# Nanobody variants against the bacterial ribonuclease P protein component

Target, the protein component of bacterial ribonuclease P: MKKLAKLSRSEDFATVRRRGTSWADRDIVLIASPRVDGNIELSSRCGFVVSRRVGNAVLRNRCKRRMRESAKSFNISNGHDIVFIARENLSRATFGRIQDSMSTLLLSAGLVVEKDIHEEN

Starting nanobody, numbered sequentially along its chain: QVQLQESGGGLVQPGGSLRLSCAASGFTFDDYVMSWVRQAPGEGREWVSSIGRVGDPAYYADSVKGRFTIARDNVKNTLYLLMDSLKSDDTAVYYCARIRVGGLGSISWGQGTQVTVSS

The two are predicted to dock like this:
């Protein structure tokens, strides 16, 4: 099982947010760029940010945790740095809605690995 | 057998309407977020619209907002795209796509249906 690689350095977050291309829905903003360290053959790294409009630190950490858990359910293409930003509405969303939002954003950004239909069940 | 089969494409004048359908079989339709993508000749695939597993939320590319409506019928295992106010820029092969939610989700595609908007 492939672990979800983390984008953790503040410099890397800033670079992705400055140079990346964004996709957004009402719940989440996705920003992505090629890996800032240039290692395009390595796994993509994911970082999670929560809007201050969500609330206090406890609520924001919960949103981060839920987004991180959701991201583990996708087969994300290699070579990118990806930042997910929770918007205010996400704090009241079910886990299923978070998953649906992330899937549509990853799809629109072209970041999901293609598989044969038969391999999924 | 797992299948995604698109239909409803055709030739239409600018300003016209079409309804695309995608019949799904051989898998648990309700486990998948569904989407429409399109590909014009000589271009890459362009995401058009997506819809969550229970029929919401629905998301649209800016180029189609207000003109296209995505819907799904989980009883009939069918995905729809209602296209109004069609423009020549909408000419493309339209593909039904699925992504599994839960487990290690990936994307897969149908064979597509041609939409041609001709002035």
């Amino acid at each position: 099982m492939k672990k979800l690689a983390k984008l953790s350095r503040s410099e890397d977050f800033a670079t992705v947010r400055r140079r990346g291309t964004s996709w957004a829905d009402r719940d989440i903003v996705l920003i992505a760029s090629p890996r800032v360290d240039g290692n395009i053959e390595l796994s993509s790294r994911c970082g999670f940010v929560v809007s201050r409009r969500v609330g206090n630190a406890v609520l924001r950490n919960r949103c981060k945790r839920r987004m991180r858990e959701s991201a583990k359910s996708f087969n994300i293409s290699n070579g990118h740095d990806i930042v997910f930003i929770a918007r205010e509405n996400l704090s009241r969303a079910t886990f299923g809605r978070i998953q649906d939002s992330m899937s549509t954003l990853l799809l629109s950004a072209g970041l999901v690995v293609e598989k044969d239909i038969h391999e999924e069940n | 057998q797992v299948q995604l089969q698109e239909s409803g494409g055709g030739l239409v004048q600018p300003g016209g309407s079409l309804r695309l359908s995608c019949a799904a079989s051989g898998f648990t339709f309700d486990d998948y977020v569904m989407s429409w993508v399109r590909q014009a000749p000589g271009e890459g695939r362009e995401w058009v619209s997506s819809i969550g597993r229970v029929g919401d939320p629905a998301y649209y590319a800016d180029s189609v907002k207000g003109r296209f409506t995505i819907a799904r019928d989980n009883v009939k295992n069918t995905l729809y795209l209602l296209m109004d106010s069609l423009k020549s820029d909408d000419t493309a092969v339209y593909y039904c796509a699925r992504i599994r939610v839960g487990g290690l989700g990936s994307i897969s595609w149908g064979q597509g249906t041609q939409v041609t908007v001709s002035s």

However plausible they look, all structures and binding effects here are computed predictions, not measurements.

## 1. p.Ser106Val

Q: What does p.Ser106Val do in the binder's CDR3 loop?

A: The calculation strongly disfavors it. Ser106 hydrogen-bonds to target Asn75 and rests against target Lys115, whereas the valine variant has no reliable placement. Losing the hydroxyl or adding a branched side chain may be responsible. The starting sequence remains the working design.

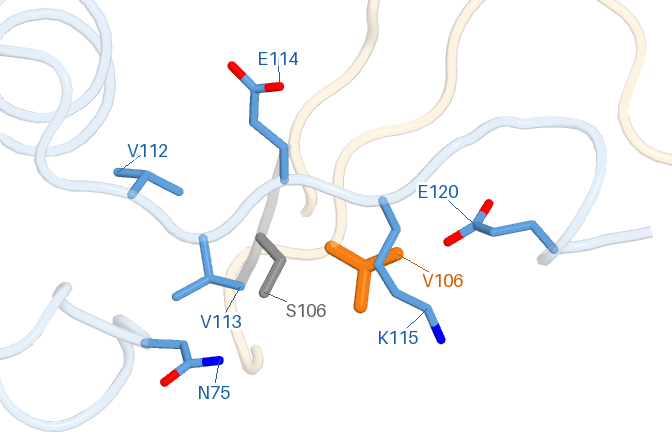
p.Ser106Val near target Asn75 and Lys115, with the old side chain gray, the new one orange and target residues blue. Each close-up shows one of several predicted models, with close polar atoms joined by dashes; some don't hold up in repeat predictions, and the text doesn't count them.

## 2. p.Ile99His

Q: How does p.Ile99His, also in CDR3, fare?

A: It is heavily disfavored and is dropped. Ile99 lies against target Phe74, Ser103, Leu107 and Val112, and with histidine no convincing complex emerges. In this version of the loop, a polar ring may fit the largely hydrophobic patch poorly.

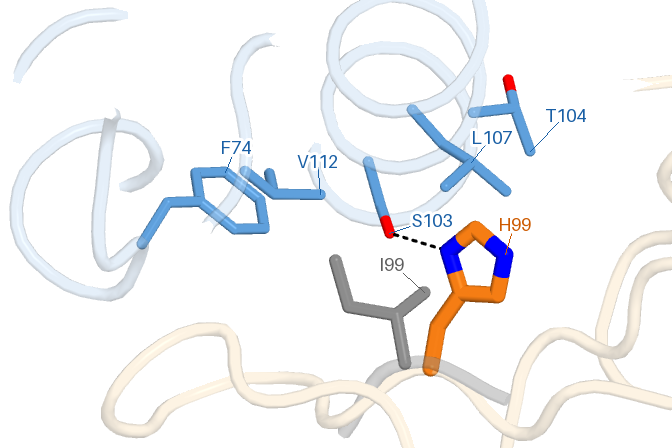
p.Ile99His with target Phe74, Ser103, Leu107 and Val112.

## 3. p.Arg53Glu

Q: What follows from reversing a CDR2 charge with p.Arg53Glu?

A: The variant is strongly disfavored, so arginine stays. Arg53 hydrogen-bonds to target Gln99 and holds target Asp100 through a salt bridge and a backbone hydrogen bond. Glutamate probably repels that aspartate, and the binder's position becomes uncertain.

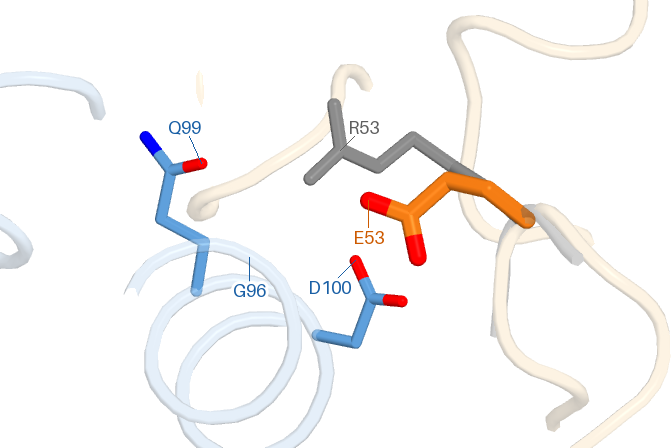
p.Arg53Glu laid onto the working design's pose, beside target Gln99 and Asp100.

## 4. p.Leu104Asp

Q: What happens when p.Leu104Asp puts an acid in CDR3?

A: The calculation favors it, and this becomes the working design. Leu104 leaned on target Asn75, while Asp104 forms a salt bridge with target Lys115. That pairing appears to outweigh the nearby negative charge of target Glu120 and two lost hydrogen bonds, from binder Tyr59 to target Asp25 and from binder Gly105 to target Ser73.

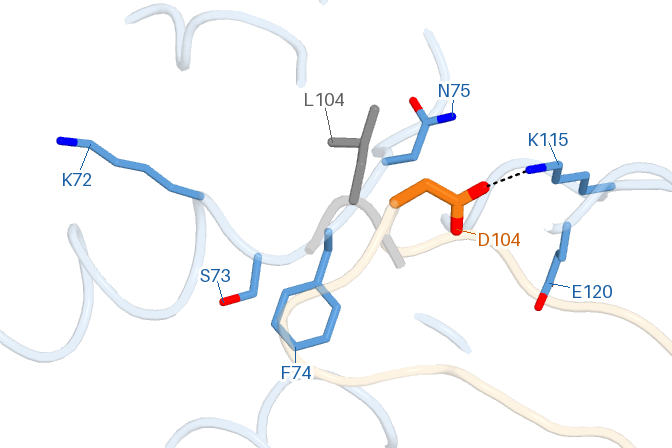
p.Leu104Asp with target Asn75, Lys115 and Glu120.

## 5. p.Gly103Trp

Q: What is the effect of p.Gly103Trp in CDR3?

A: It is disfavored by a wide margin and set aside. Gly103 only grazes target Ser73, yet the tryptophan variant cannot be placed with confidence. Contacts do not explain this; the loop may need glycine's flexibility.

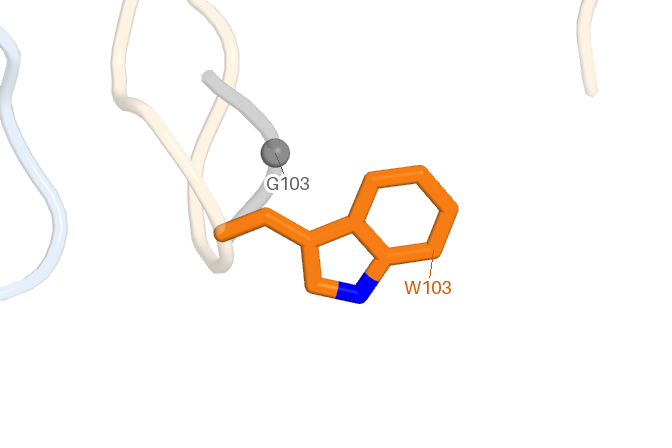
p.Gly103Trp, with no target residue close enough to draw.

## 6. p.Ser108Leu

Q: How does p.Ser108Leu, at the end of CDR3, compare?

A: The calculation strongly disfavors it, and serine stays. Binder Ser108 touches target Ile117 and hydrogen-bonds to target Glu120. Leucine is bulkier and cannot make that bond, which may be why no dependable binding mode appears.

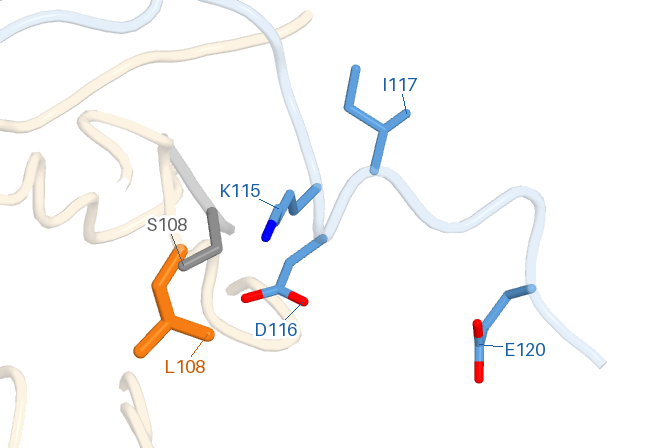
p.Ser108Leu beside target Lys115, Ile117 and Glu120.

## 7. p.Tyr59Ser

Q: What comes of removing a CDR2 ring with p.Tyr59Ser?

A: The change is neither favored nor disfavored, and tyrosine is retained. Tyr59 covers target Asp25, Ser101 and Thr104, while serine scarcely reaches the last. Binder Trp47 and Ile99 also lose contact with target Thr104 and Ser103, respectively. The ring's packing seems dispensable.

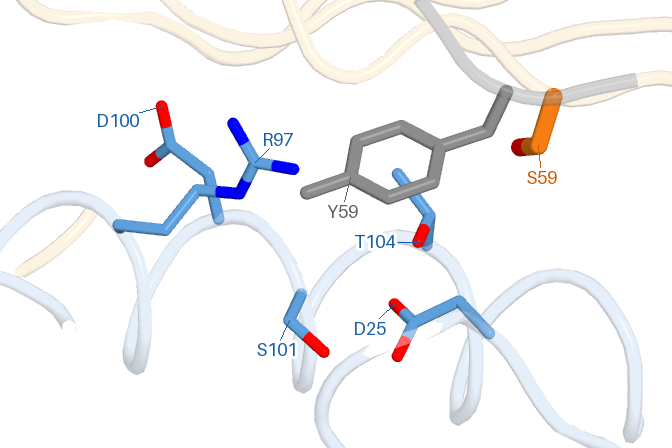
p.Tyr59Ser with target Asp25, Ser101 and Thr104.

## 8. p.Gly105Asn

Q: What does adding a CDR3 side chain through p.Gly105Asn do?

A: It is sharply disfavored and is not kept. Gly105 makes a backbone-to-backbone hydrogen bond with target Asn75, and the asparagine variant has no trustworthy pose. A side chain may hinder this close approach of the two chains.

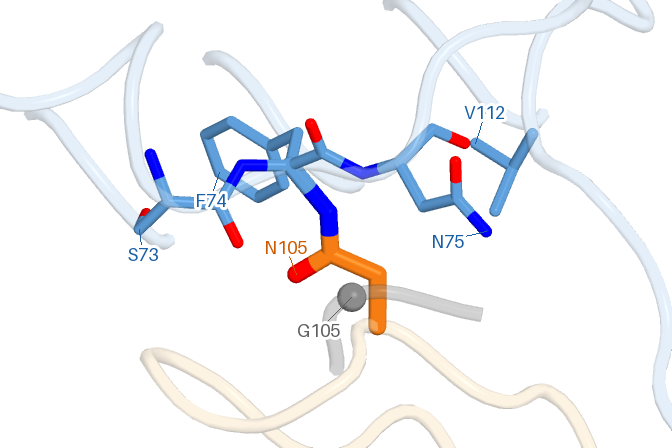
p.Gly105Asn near target Ser73, Phe74 and Asn75.

## 9. p.Ser108Met

Q: How does the flexible side chain of p.Ser108Met fare in CDR3?

A: It is disfavored, so serine again stays. Methionine still touches target Ile117 but gives up the hydrogen bond to target Glu120. Binder Val2 and Leu4 lose their contacts with target Ile117, and binder Arg100 comes near the like-charged target Lys115. As with leucine, a larger nonpolar group seems to unsettle this region.

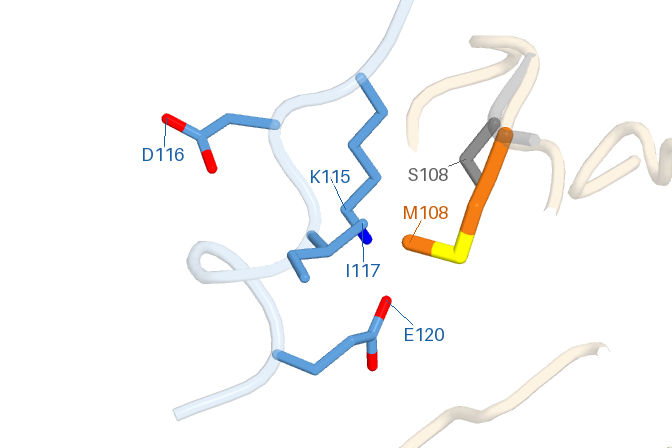
p.Ser108Met beside target Lys115, Ile117 and Glu120.

## 10. p.Ile107Val

Q: What happens when p.Ile107Val shortens a CDR3 side chain by one carbon?

A: The change is favored and joins Asp104 in the working design. Valine preserves isoleucine's packing against target Leu107, Val112 and Glu114, and its backbone hydrogen bonds with target Val113 and Lys115. The benefit may come from adjustments nearby: binder Ser108 gains a hydrogen bond to the backbone of target Lys115, binder Val101 trades target Gln99 for Phe74, and binder Asp104 is no longer close to target Glu120. Binder Arg53, however, loses its backbone bond to target Asp100.

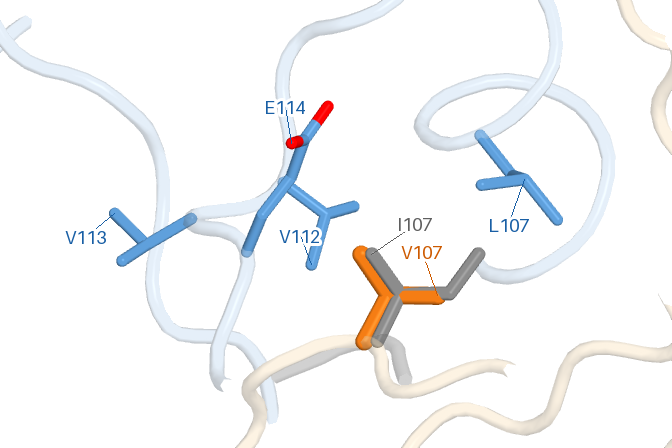
p.Ile107Val with target Leu107, Val112, Val113 and Glu114.

## 11. p.Val107Lys

Q: What does a positive charge at that position, p.Val107Lys, do?

A: The calculation heavily disfavors it, and valine stays. Valine's packing and backbone pairing give way to an uncertain complex. A long, charged side chain probably sits badly against hydrophobic target Leu107 and Val112, even with target Glu114 nearby.

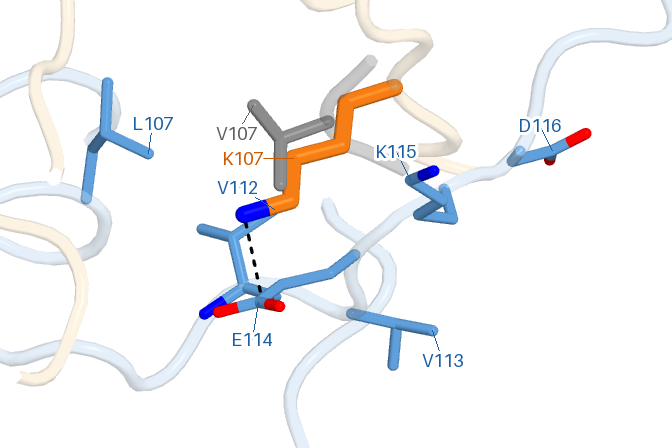
p.Val107Lys among target Leu107, Val112 and Glu114.

## 12. p.Arg53Thr

Q: How does CDR2 respond to the short, neutral side chain of p.Arg53Thr?

A: This variant is disfavored and dropped. Arginine's hydrogen bond to target Gln99 and salt bridge with target Asp100 disappear, leaving threonine just brushing the aspartate. Binder Ser108 also loses its bond to target Lys115. Reach and positive charge both seem useful here.

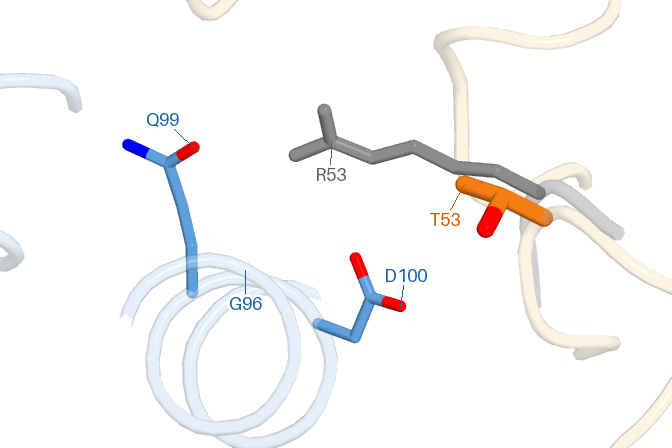
p.Arg53Thr with target Gly96, Gln99 and Asp100.

## 13. p.Arg53Glu

Q: What does p.Arg53Glu do now that the binder carries Asp104 and Val107?

A: It is again strongly disfavored, and arginine remains. In place of the links to target Gln99 and Asp100, there is no credible docked arrangement. The penalty exceeds threonine's, consistent with repulsion adding to the loss of a salt bridge.

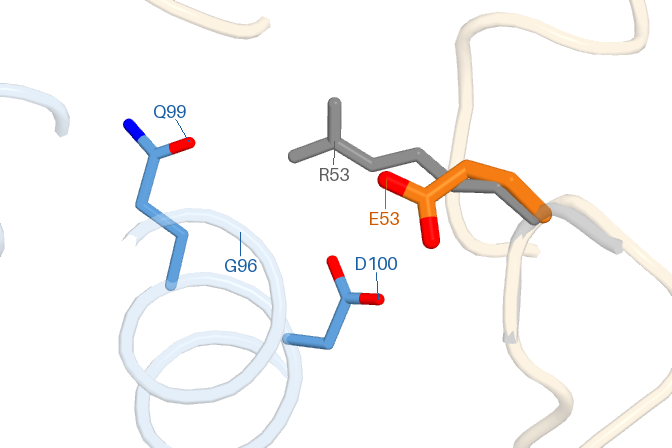
p.Arg53Glu overlaid on the working design's pose, near target Gly96, Gln99 and Asp100.

## 14. p.Val107Asn

Q: How does a small polar residue, p.Val107Asn, fare in CDR3?

A: It is disfavored by a large margin and discarded. Valine nestles against target Leu107 and Val112, but the asparagine variant finds no reliable position. Together with lysine, this suggests that the site needs a nonpolar side chain as well as backbone pairing.

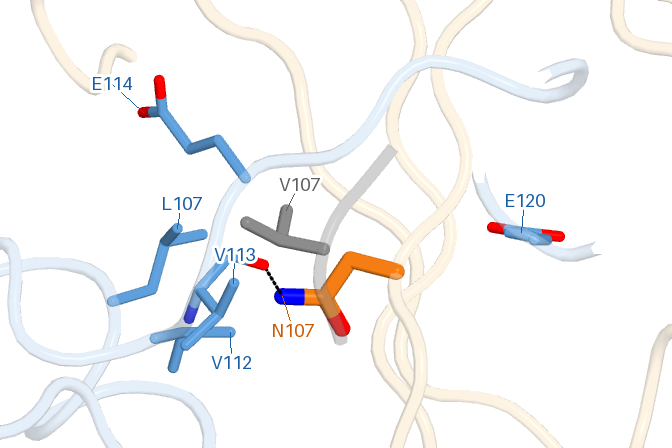
p.Val107Asn with target Leu107, Val112, Val113 and Glu114.

## 15. p.Ile99His

Q: What does p.Ile99His do now that CDR3 carries Asp104 and Val107?

A: The calculation strongly favors it, and it enters the working design. Histidine keeps isoleucine's contacts with target Phe74, Ser103 and Val112, and adds hydrogen bonds to that serine's side chain and backbone. Binder Arg53 regains its backbone bond to target Asp100, although binder Ser108 loses its bond to target Glu120.

The same change is heavily disfavored in variant 2. Asp104, Val107 or both may let the loop seat the ring where it can hydrogen-bond, but no variant separates their roles.

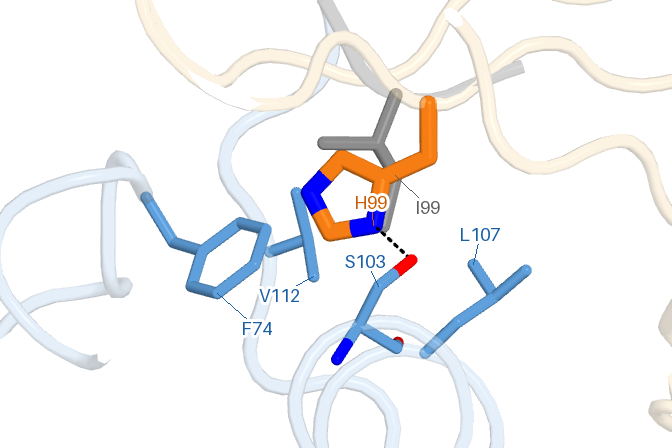
p.Ile99His among target Phe74, Ser103, Leu107 and Val112.

## 16. p.Arg98Tyr

Q: What is the effect of the neighboring CDR3 change p.Arg98Tyr?

A: It is strongly disfavored, so arginine stays. Arg98 only skims target Ile117, and tyrosine makes no consistent target contact. Yet binder Val33 loses contact with target Ser103, and binder Arg53 loses hydrogen bonds to target Gln99 and Asp100. Arg98 may support the interface indirectly by shaping the loops.

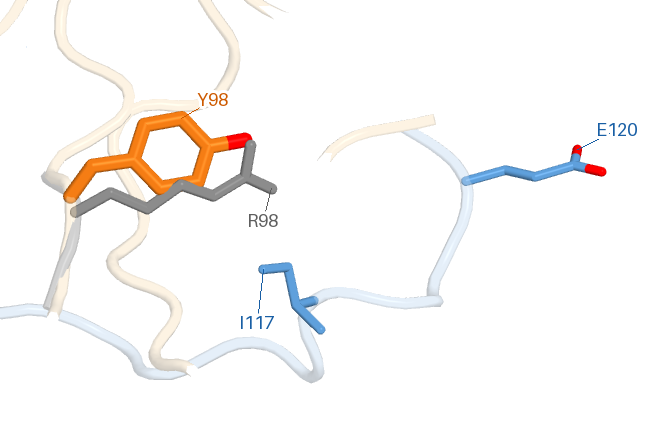
p.Arg98Tyr with target Ile117 and Glu120.

## 17. p.Tyr59Asn

Q: How does p.Tyr59Asn in CDR2 compare?

A: The calculation shows no real preference, and tyrosine is retained. Asparagine replaces packing against target Asp25, Ser101 and Thr104 with a hydrogen bond to that threonine. Binder Asp56 gains a salt bridge with target Arg97, while binder His99 loses its bond to the backbone of target Ser103. Gains and losses plausibly cancel.

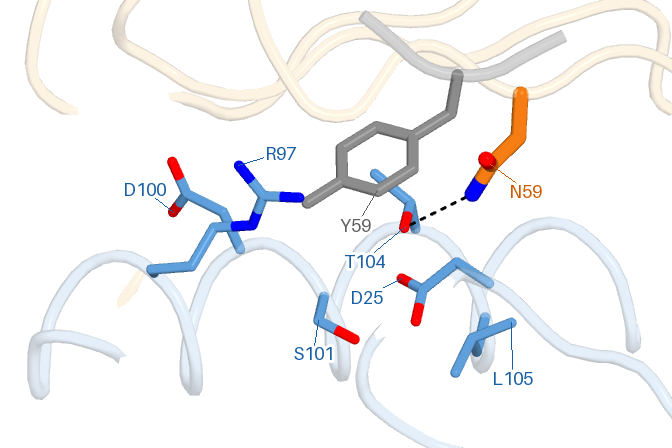
p.Tyr59Asn near target Asp25, Arg97, Ser101 and Thr104.

## 18. p.Gly105Asp

Q: What happens with another CDR3 acid, p.Gly105Asp?

A: It is heavily disfavored and is not kept. Aspartate touches target Phe74 and Asn75, but glycine's backbone bond to the latter is gone and the binder shifts. Binder His99 also loses its bond to the backbone of target Ser103, and a new salt bridge from binder Asp56 to target Arg97 does not appear to compensate. As with asparagine, the side chain probably disturbs a backbone fit suited to glycine.

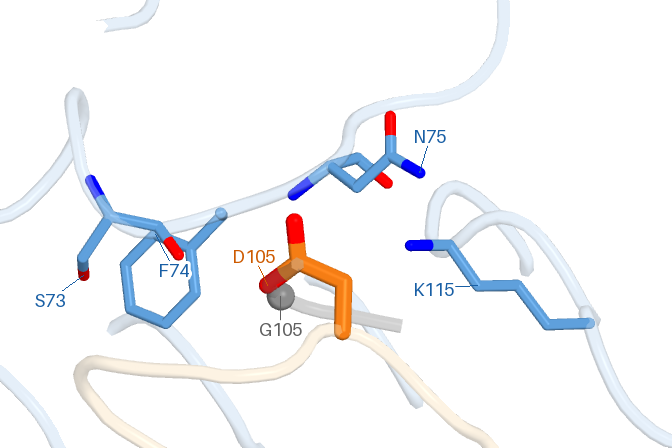
p.Gly105Asp with target Ser73, Phe74, Asn75 and Lys115.

## The resulting design

Variant 15 is the best overall. It combines p.Ile99His, p.Leu104Asp and p.Ile107Val, is strongly favored over the start, and has a confidently predicted interface.

Its sequence: QVQLQESGGGLVQPGGSLRLSCAASGFTFDDYVMSWVRQAPGEGREWVSSIGRVGDPAYYADSVKGRFTIARDNVKNTLYLLMDSLKSDDTAVYYCARHRVGGDGSVSWGQGTQVTVSS

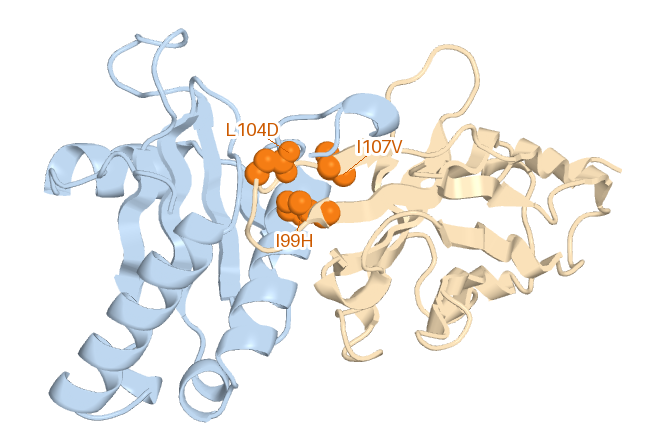
The whole final complex, with the target pale blue, the binder pale orange and side chains that differ from the start as orange spheres.

## What this target wants from a binder

The predictions favor a CDR3 that pairs its backbone with the target's. At binder position 107 they prefer a compact hydrophobic residue, valine over isoleucine, against target Leu107 and Val112. At binder position 105 they prefer glycine, bonded to target Asn75.

Around this core, they favor matched polar partners: binder Arg53 with target Gln99 and Asp100, binder Asp104 with target Lys115, and small, polar serines at binder positions 106 and 108. Binder His99, bonded to target Ser103, is favored alongside Asp104 and Val107 but not in the starting loop. Binder position 59 is more forgiving, accepting tyrosine, serine or asparagine about equally.

In the binder, the predictions argue against an acid or a short neutral residue at 53, polar or charged residues at 107, valine at 106 and larger nonpolar groups at 108. They also favor leaving Gly105, Gly103 and Arg98 in place, even though the last two hardly meet the target.